Interviewer: The binder covers a patch of the ribonuclease P protein component from a Bacillota bacterium, where exposed strands are flanked by helices bearing arginine and lysine.

The target sequence is: MVKKENRLRRRNDFTRVYKKGKSYANKYLVVYVLPNGRAVDRFGFSVGKRVGKAVTRNRMRRRLREICRLHVGLLTPGYDIVVIPRNPALEVDYDTIKRALRHLFHKAGIFRNNQ

The starting design, a helical minibinder of 86 residues, is: DEEEEEAVIEKLQALKDELVKIAESEEDPEHAKRALKNVYEKAKEIFEEFFRGSGNPEFLEELETLFAIISTQYEVLIDMIEEEEQ

Predicted structure:
């Protein structure tokens, strides 16, 4: 479960990220990344009506939340991050989604370095 | 042709930016949705034309990536407008 302080939940915050954030994509996912001026990262998950019925959408949200929860300490703080699954993501397993999301975190350059 | 491929990528990047500009500037929801759709359809036409015609794997990957971003951005902007209409 992603902690409350690391959750992007307000509609206006999602809108801001879509309009002003940088976007990165692969076969499975699109990620928007926007500096937020805070001490923490916040993760939002946009699983739209086109992904499927409510059960399918909730399962995808749970997968994405778990992957992001595991990365909270590994990413540079101070970003609002919205993760959006593409239709091919519905047909692959958890480990494939995890690799796909890590790939986009690398493309966005938001992994923190060990000092 | 590498110069043509570079120009295609630049054009798709401009269409991506245009989606955001439409969403920021159009106050009439129906005009905004129509304009967004027109931009998306132009990007789709370019994608389909050049995806079939190139043997350059690096260009095809860039093309697919950029079109995935455009398609996703179109969908989220349409959803945003429709939610605001309530």
């Amino acid at each position: 479960m992603v902690k409350k302080e690391n959750r992007l939940r307000r509609r206006n915050d999602f809108t801001r990220v879509y309009k002003k954030g940088k976007s990165y994509a692969n076969k499975y996912l699109v990620v928007y990344v926007l500096p937020n001026g805070r001490a923490v990262d916040r993760f939002g998950f946009s699983v739209g009506k086109r992904v499927g019925k409510a059960v399918t959408r909730n399962r995808m949200r749970r997968r994405l939340r778990e992957i992001c929860r595991l990365h909270v300490g590994l990413l540079t703080p101070g970003y609002d991050i919205v993760v959006i699954p593409r239709n091919p993501a519905l047909e692959v397993d958890y480990d494939t989604i995890k690799r796909a999301l890590r790939h986009l975190f690398h493309k966005a350059g938001i992994f923190r370095n060990n000092q | 042709d590498e110069e043509e491929e570079e120009a295609v990528i630049e054009k798709l990047q401009a269409l991506k930016d245009e989606l955001v500009k439409i969403a920021e500037s159009e106050e009439d929801p129906e005009h905004a949705k129509r304009a967004l759709k027109n931009v998306y359809e132009k990007a789709k036409e370019i994608f389909e034309e050049f995806f079939r015609g190139s043997g350059n794997p690096e260009f095809l990957e860039e093309l697919e990536t950029l079109f995935a971003i455009i398609s996703t951005q179109y969908e989220v902007l349409i959803d945003m407008i429709e939610e605001e209409e309530q």

How is each replacement judged?

Designer: Each step is compared with the reference, meaning the best design so far. Both the structures and the effects on binding come from computer models, not measurements.

Interviewer: The first step is E to Q at position 84, in the binder's third helix. E84 forms a salt bridge with target R11. What happens?

Designer: The replacement is predicted to be neutral and is not kept. Q84 has no lasting contact, but binder E83 also pairs with R11, which may cover the loss.

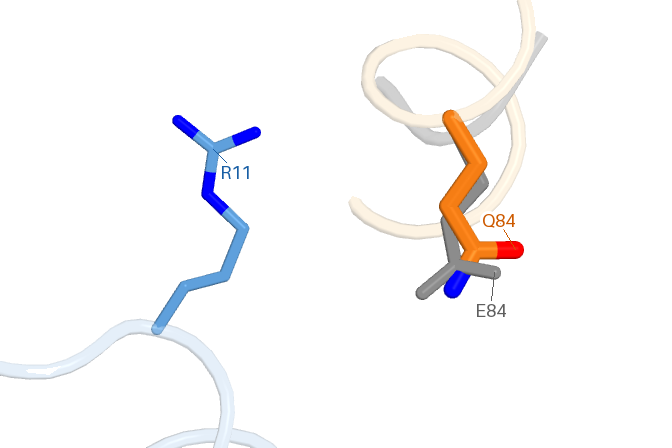
E to Q at position 84 beside target R11, with the old side chain gray, the new one orange and the target blue. Here and below, any dashes link polar atoms that lie close in one sampled model; only those that persist from model to model count as bonds in the text.

Interviewer: And E to L at position 75? That glutamate lies against target R50 and forms a salt bridge with it.

Designer: Predicted binding is unchanged, so the reference stands. Leucine still touches R50, though binder Q73 loses a hydrogen bond to the target backbone. The salt bridge seems dispensable.

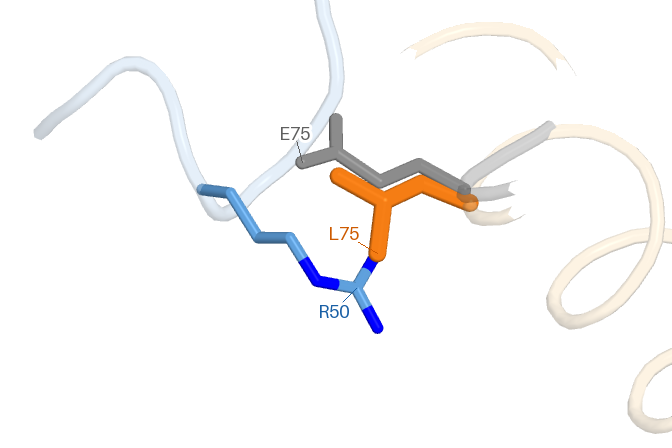
E to L at position 75, with target R50.

Interviewer: What about T to L at position 72, which rests on V30 and I84 in the target's strands?

Designer: That design is expected to be a much weaker binder, and it cannot be placed reliably on the target. Leucine may be too bulky where the helix lies against the sheet.

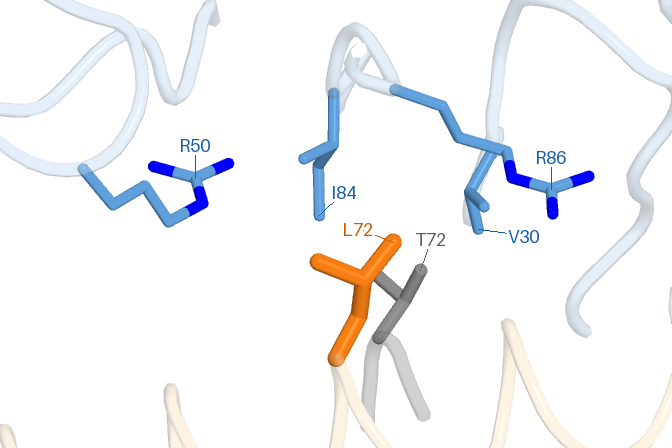
T to L at position 72, with target V30, R50, I84 and R86.

Interviewer: In the first helix, binder E24 leans on target K19. How does E to L at position 24 fare?

Designer: It is predicted to be neutral, and glutamate stays. Leucine preserves the K19 contact, which apparently suffices here, while binder T65 leaves target A25.

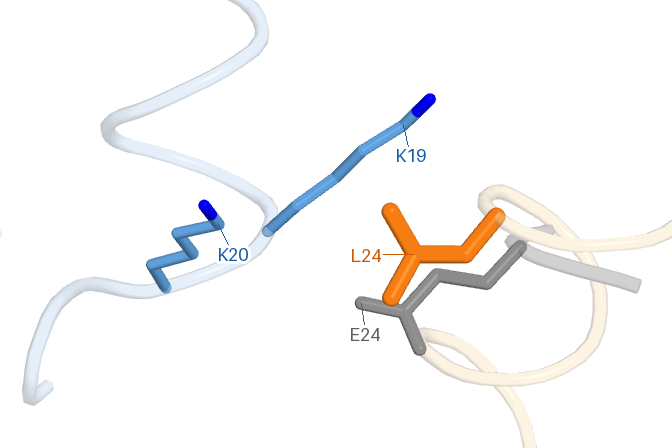
E to L at position 24, with target K19 and K20.

Interviewer: Back at the glutamate paired with target R50, what does E to Y at position 75 do?

Designer: Binding is expected to stay about the same. Like leucine, tyrosine lies against R50, suggesting that side-chain contact can stand in for the charge pair.

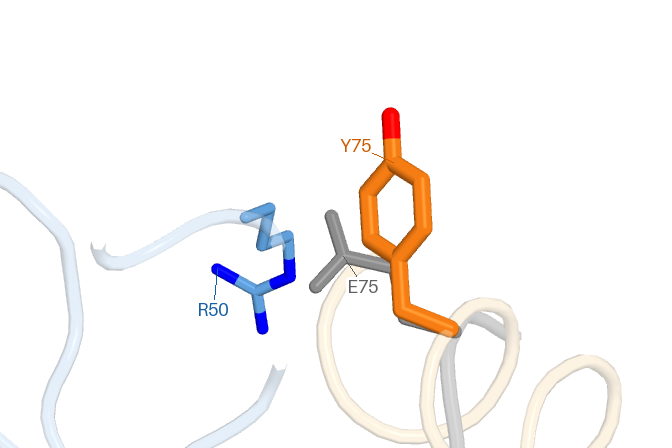
E to Y at position 75, with target R50.

Interviewer: Next is K to D at position 21, in the first helix, where the lysine has no stable contact with the target.

Designer: This is predicted to boost binding and becomes the reference. D21 forms a salt bridge with target K19, as does binder E24, while binder D79 pairs with target R50 and V76 reaches target I84. Contacts with target A25, R86 and the Y18 backbone drop away. Turning a repulsion near K19 into an attraction probably explains the gain.

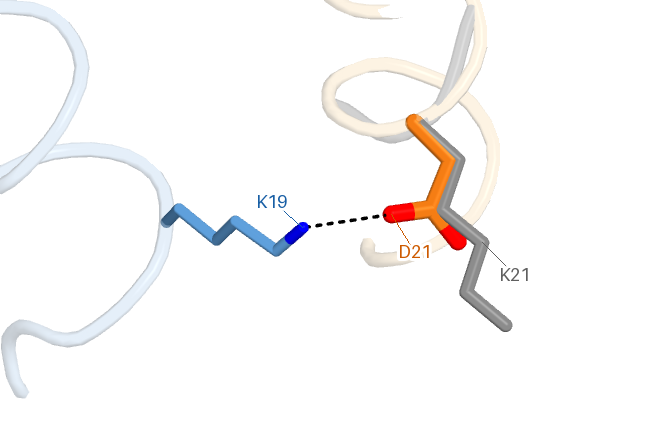
K to D at position 21 beside target K19, with the old binder overlaid on the new pose.

Interviewer: Now V to Q at position 20 comes with Q to D at position 86. V20 nestles against target Y18 and K19, and the binder's terminal Q86 grazes target K49.

Designer: The pair is predicted to be deleterious. Q20 keeps K19 but loses Y18, and D86 remains marginal. Among other changes, binder E24 loses its salt bridge and Q73 its hydrogen bond to target Y32. Losing valine's nonpolar contact may be the cost, but neither replacement is isolated.

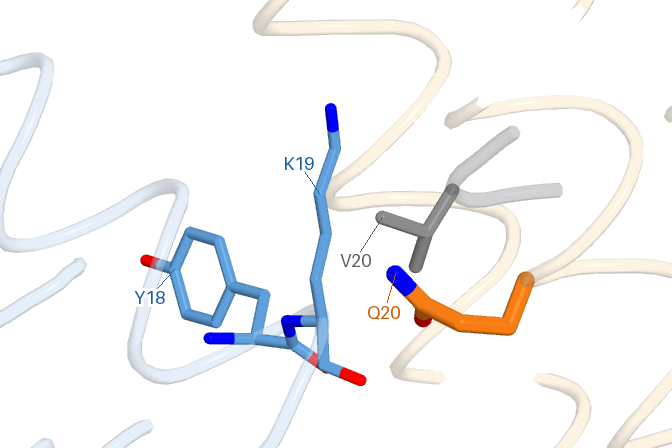
V to Q at position 20, with target Y18 and K19.

Interviewer: What of E to K at position 75? In this reference the glutamate simply rests against target R50.

Designer: It is predicted to diminish binding. Lysine still touches R50, so the likely trouble is like charges side by side, which leucine and tyrosine avoid.

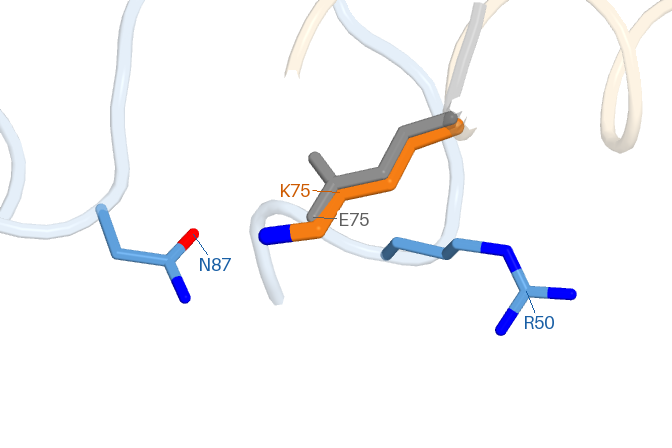
E to K at position 75, with target R50 and N87.

Interviewer: Then comes E to W at position 24 with Q to K at position 73. E24 touches target T15 and pairs with K19, while Q73 contacts target Y18 and hydrogen bonds to Y32.

Designer: A far weaker binder is expected. W24 touches K19 without a salt bridge. K73 bonds to the Y18 backbone and merely leans on Y32, and binder E84 loses its bridge to target R11. Making the binder more positive probably suits this basic surface poorly, though either replacement could be responsible.

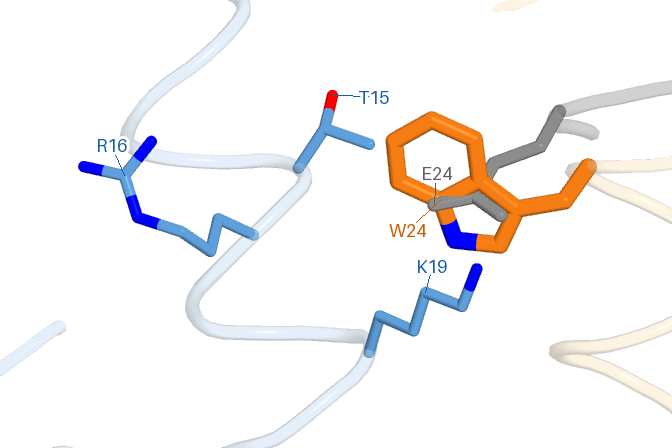
E to W at position 24, with target T15, R16 and K19.

Interviewer: How about T to F at position 65 with I to V at position 69? T65 only brushes target A25, and I69 sits on target S23 and A25.

Designer: Together they are predicted to be strongly deleterious. No trustworthy arrangement emerges, so contacts cannot explain it. Crowding by the phenylalanine ring is one possibility.

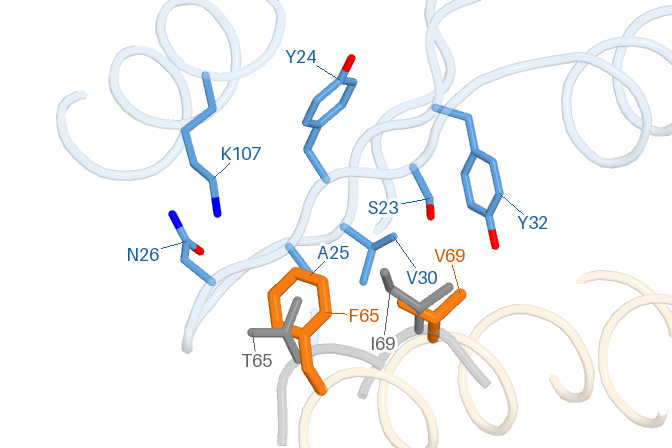
T to F at position 65 and I to V at position 69, with target residues including S23, A25, V30 and Y32.

Interviewer: The next step joins Q to M at position 73 with D to E at position 79. Q73 engages target Y18 and Y32, and D79 has its salt bridge with target R50.

Designer: This is predicted to diminish binding sharply. M73 keeps Y18 but loses the Y32 hydrogen bond, and E79 finds no steady partner. The binder shifts, with I69 sliding from target S23 and A25 to V30 and Y32. This step alone cannot apportion the blame.

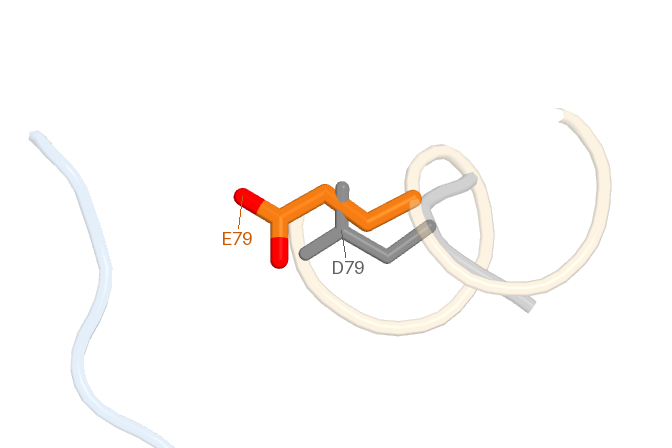
D to E at position 79, with the old binder overlaid on the new pose and no target residue near enough to draw.

Interviewer: And Q to M at position 73 by itself, starting from the same contacts with target Y18 and Y32?

Designer: Again the design is expected to be a much weaker binder. Methionine retains only Y18, the pose shifts, and binder T72 leaves target V30. This replacement is enough for a large loss, so glutamine's hydrogen bond to Y32, which lysine also lacks, probably holds the helix in register.

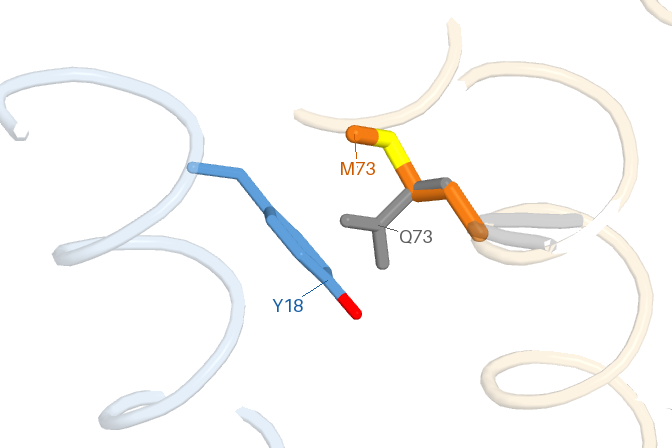
Q to M at position 73 beside target Y18, with the old binder overlaid on the new pose.

Interviewer: What happens with E to D at position 84? The glutamate lies along target R11 and forms a salt bridge with it.

Designer: The replacement is predicted to be beneficial and is carried forward. D84 keeps the bridge without lying along the arginine. A shorter side chain may hold the charge with less flexibility, but given the neutral glutamine result, the contacts do not fully explain the gain.

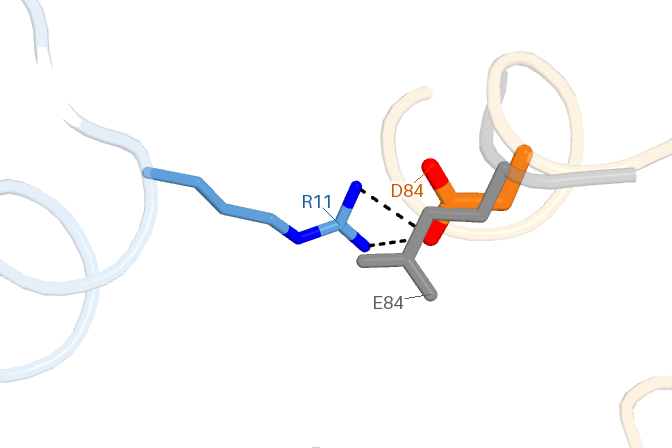
E to D at position 84, with target R11.

Interviewer: Now take A to Y at position 23 with I to V at position 69. Binder A23 has no regular partner, and I69 covers target S23 and A25.

Designer: This design is expected to be a stronger binder and is the new reference. Y23 hydrogen bonds to target R11 and rests on T15, V69 keeps only target S23, and binder E83 gains a bridge to R11. The tyrosine plausibly helps by extending the interface, though its effect is not isolated. Valine's acceptability here also casts suspicion on the earlier F65.

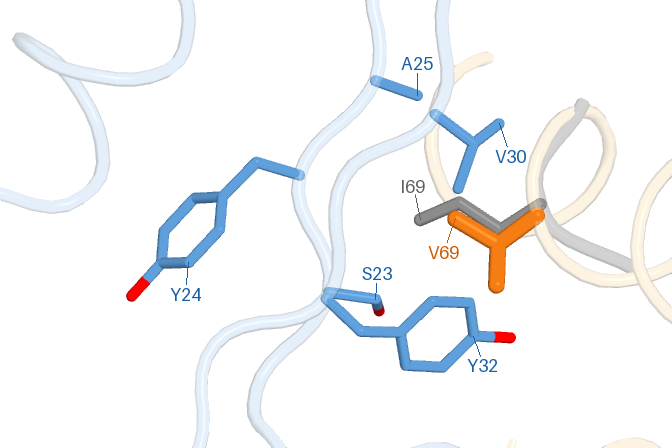
I to V at position 69, with target S23, Y24, A25, V30 and Y32.

Interviewer: What about D to E at position 79 alone? D79 now touches target G48 and R50 and hydrogen bonds to the R50 backbone.

Designer: It is predicted to be neutral, so aspartate stays. E79 adds a bond to the target's K49 backbone and a salt bridge with R50, but binder E75 loses R50. These changes may offset each other.

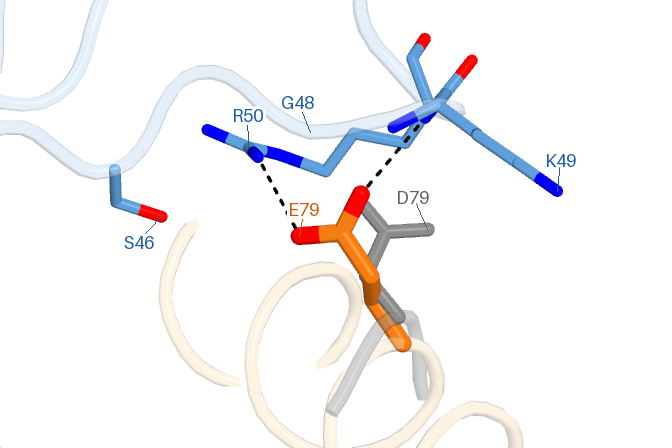
D to E at position 79, with target S46, G48, K49 and R50.

Interviewer: Next, V to A at position 69 accompanies E to D at position 83. V69 contacts target S23, and E83 pairs with target R11.

Designer: The combination is predicted to diminish binding greatly. A69 only skims target S23 and Y32, D83 switches to target K49, and binder D79 trades its backbone bond from R50 to K49. Alanine may be too small, or aspartate too short to reach R11; the effects are not separated.

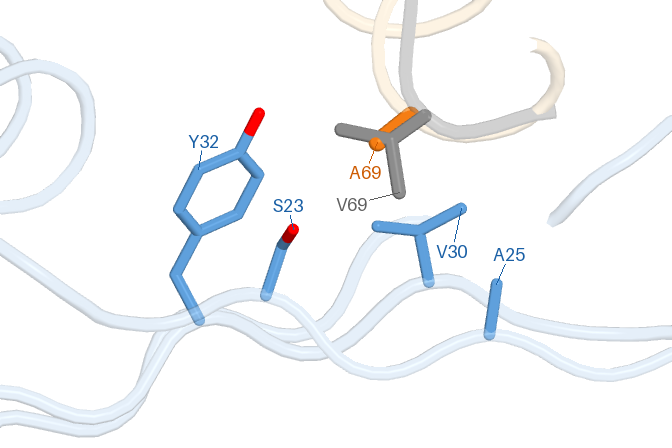
V to A at position 69, with target S23, A25, V30 and Y32.

Interviewer: And R to E at position 34 with A to I at position 68? R34, in the second helix, has no persistent contact, while A68 lightly meets target A25, V30 and R86.

Designer: The pair is predicted to be neutral and is not kept. E34 stays unengaged, I68 settles against target R86, and binder E75 loses target R50. Extra contact at this edge seems to bring little net benefit.

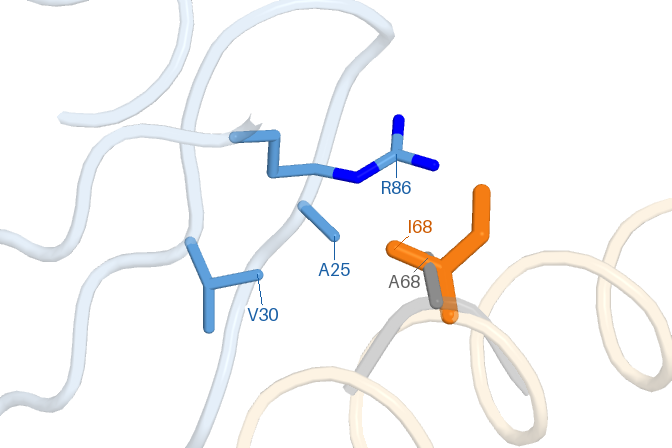
A to I at position 68, with target A25, V30 and R86.

Interviewer: Which design comes out best overall?

Designer: The one carrying D21, Y23, V69 and D84. Its interface is modelled with confidence, and it is expected to be a far stronger binder than the starting design.

Its sequence is: DEEEEEAVIEKLQALKDELVDIYESEEDPEHAKRALKNVYEKAKEIFEEFFRGSGNPEFLEELETLFAVISTQYEVLIDMIEEDEQ

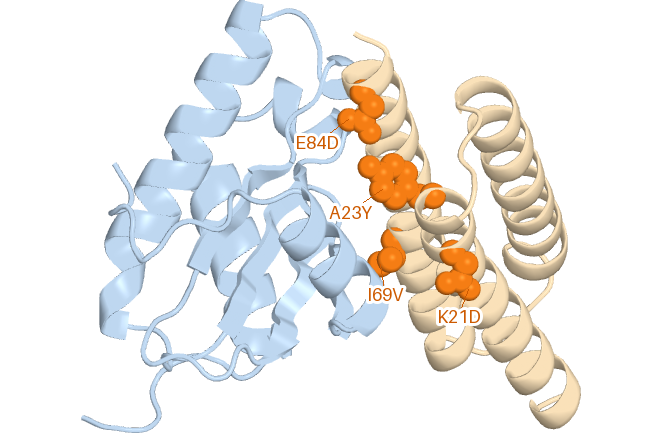
The final complex, with the target pale blue, the binder pale orange and side chains that differ from the start as orange spheres.

Interviewer: So what does this target want from a binder?

Designer: The predictions favor a snug center bordered by acidic residues. In the center, binder V69, T72 and V76 fit the target's strands with modest side chains, V20 covers target Y18, and Q73 offers a neutral amide to target Y32. Around them, binder D21 and E24 pair with target K19, and D79 bonds to the target's R50 backbone. Target R11 receives salt bridges from E83 and D84, a hydrogen bond from Y23 and nonpolar contact from M80.

Position 75 accepts glutamate, leucine or tyrosine, and position 79 takes either acid. The predictions disfavor lysine at 21 or 75, leucine's bulk at 72, and giving up the hydrogen bond from 73 to target Y32. Paired replacements also suggest caution with a polar residue at 20, a large ring at 65, and trimming to alanine at 69 or aspartate at 83.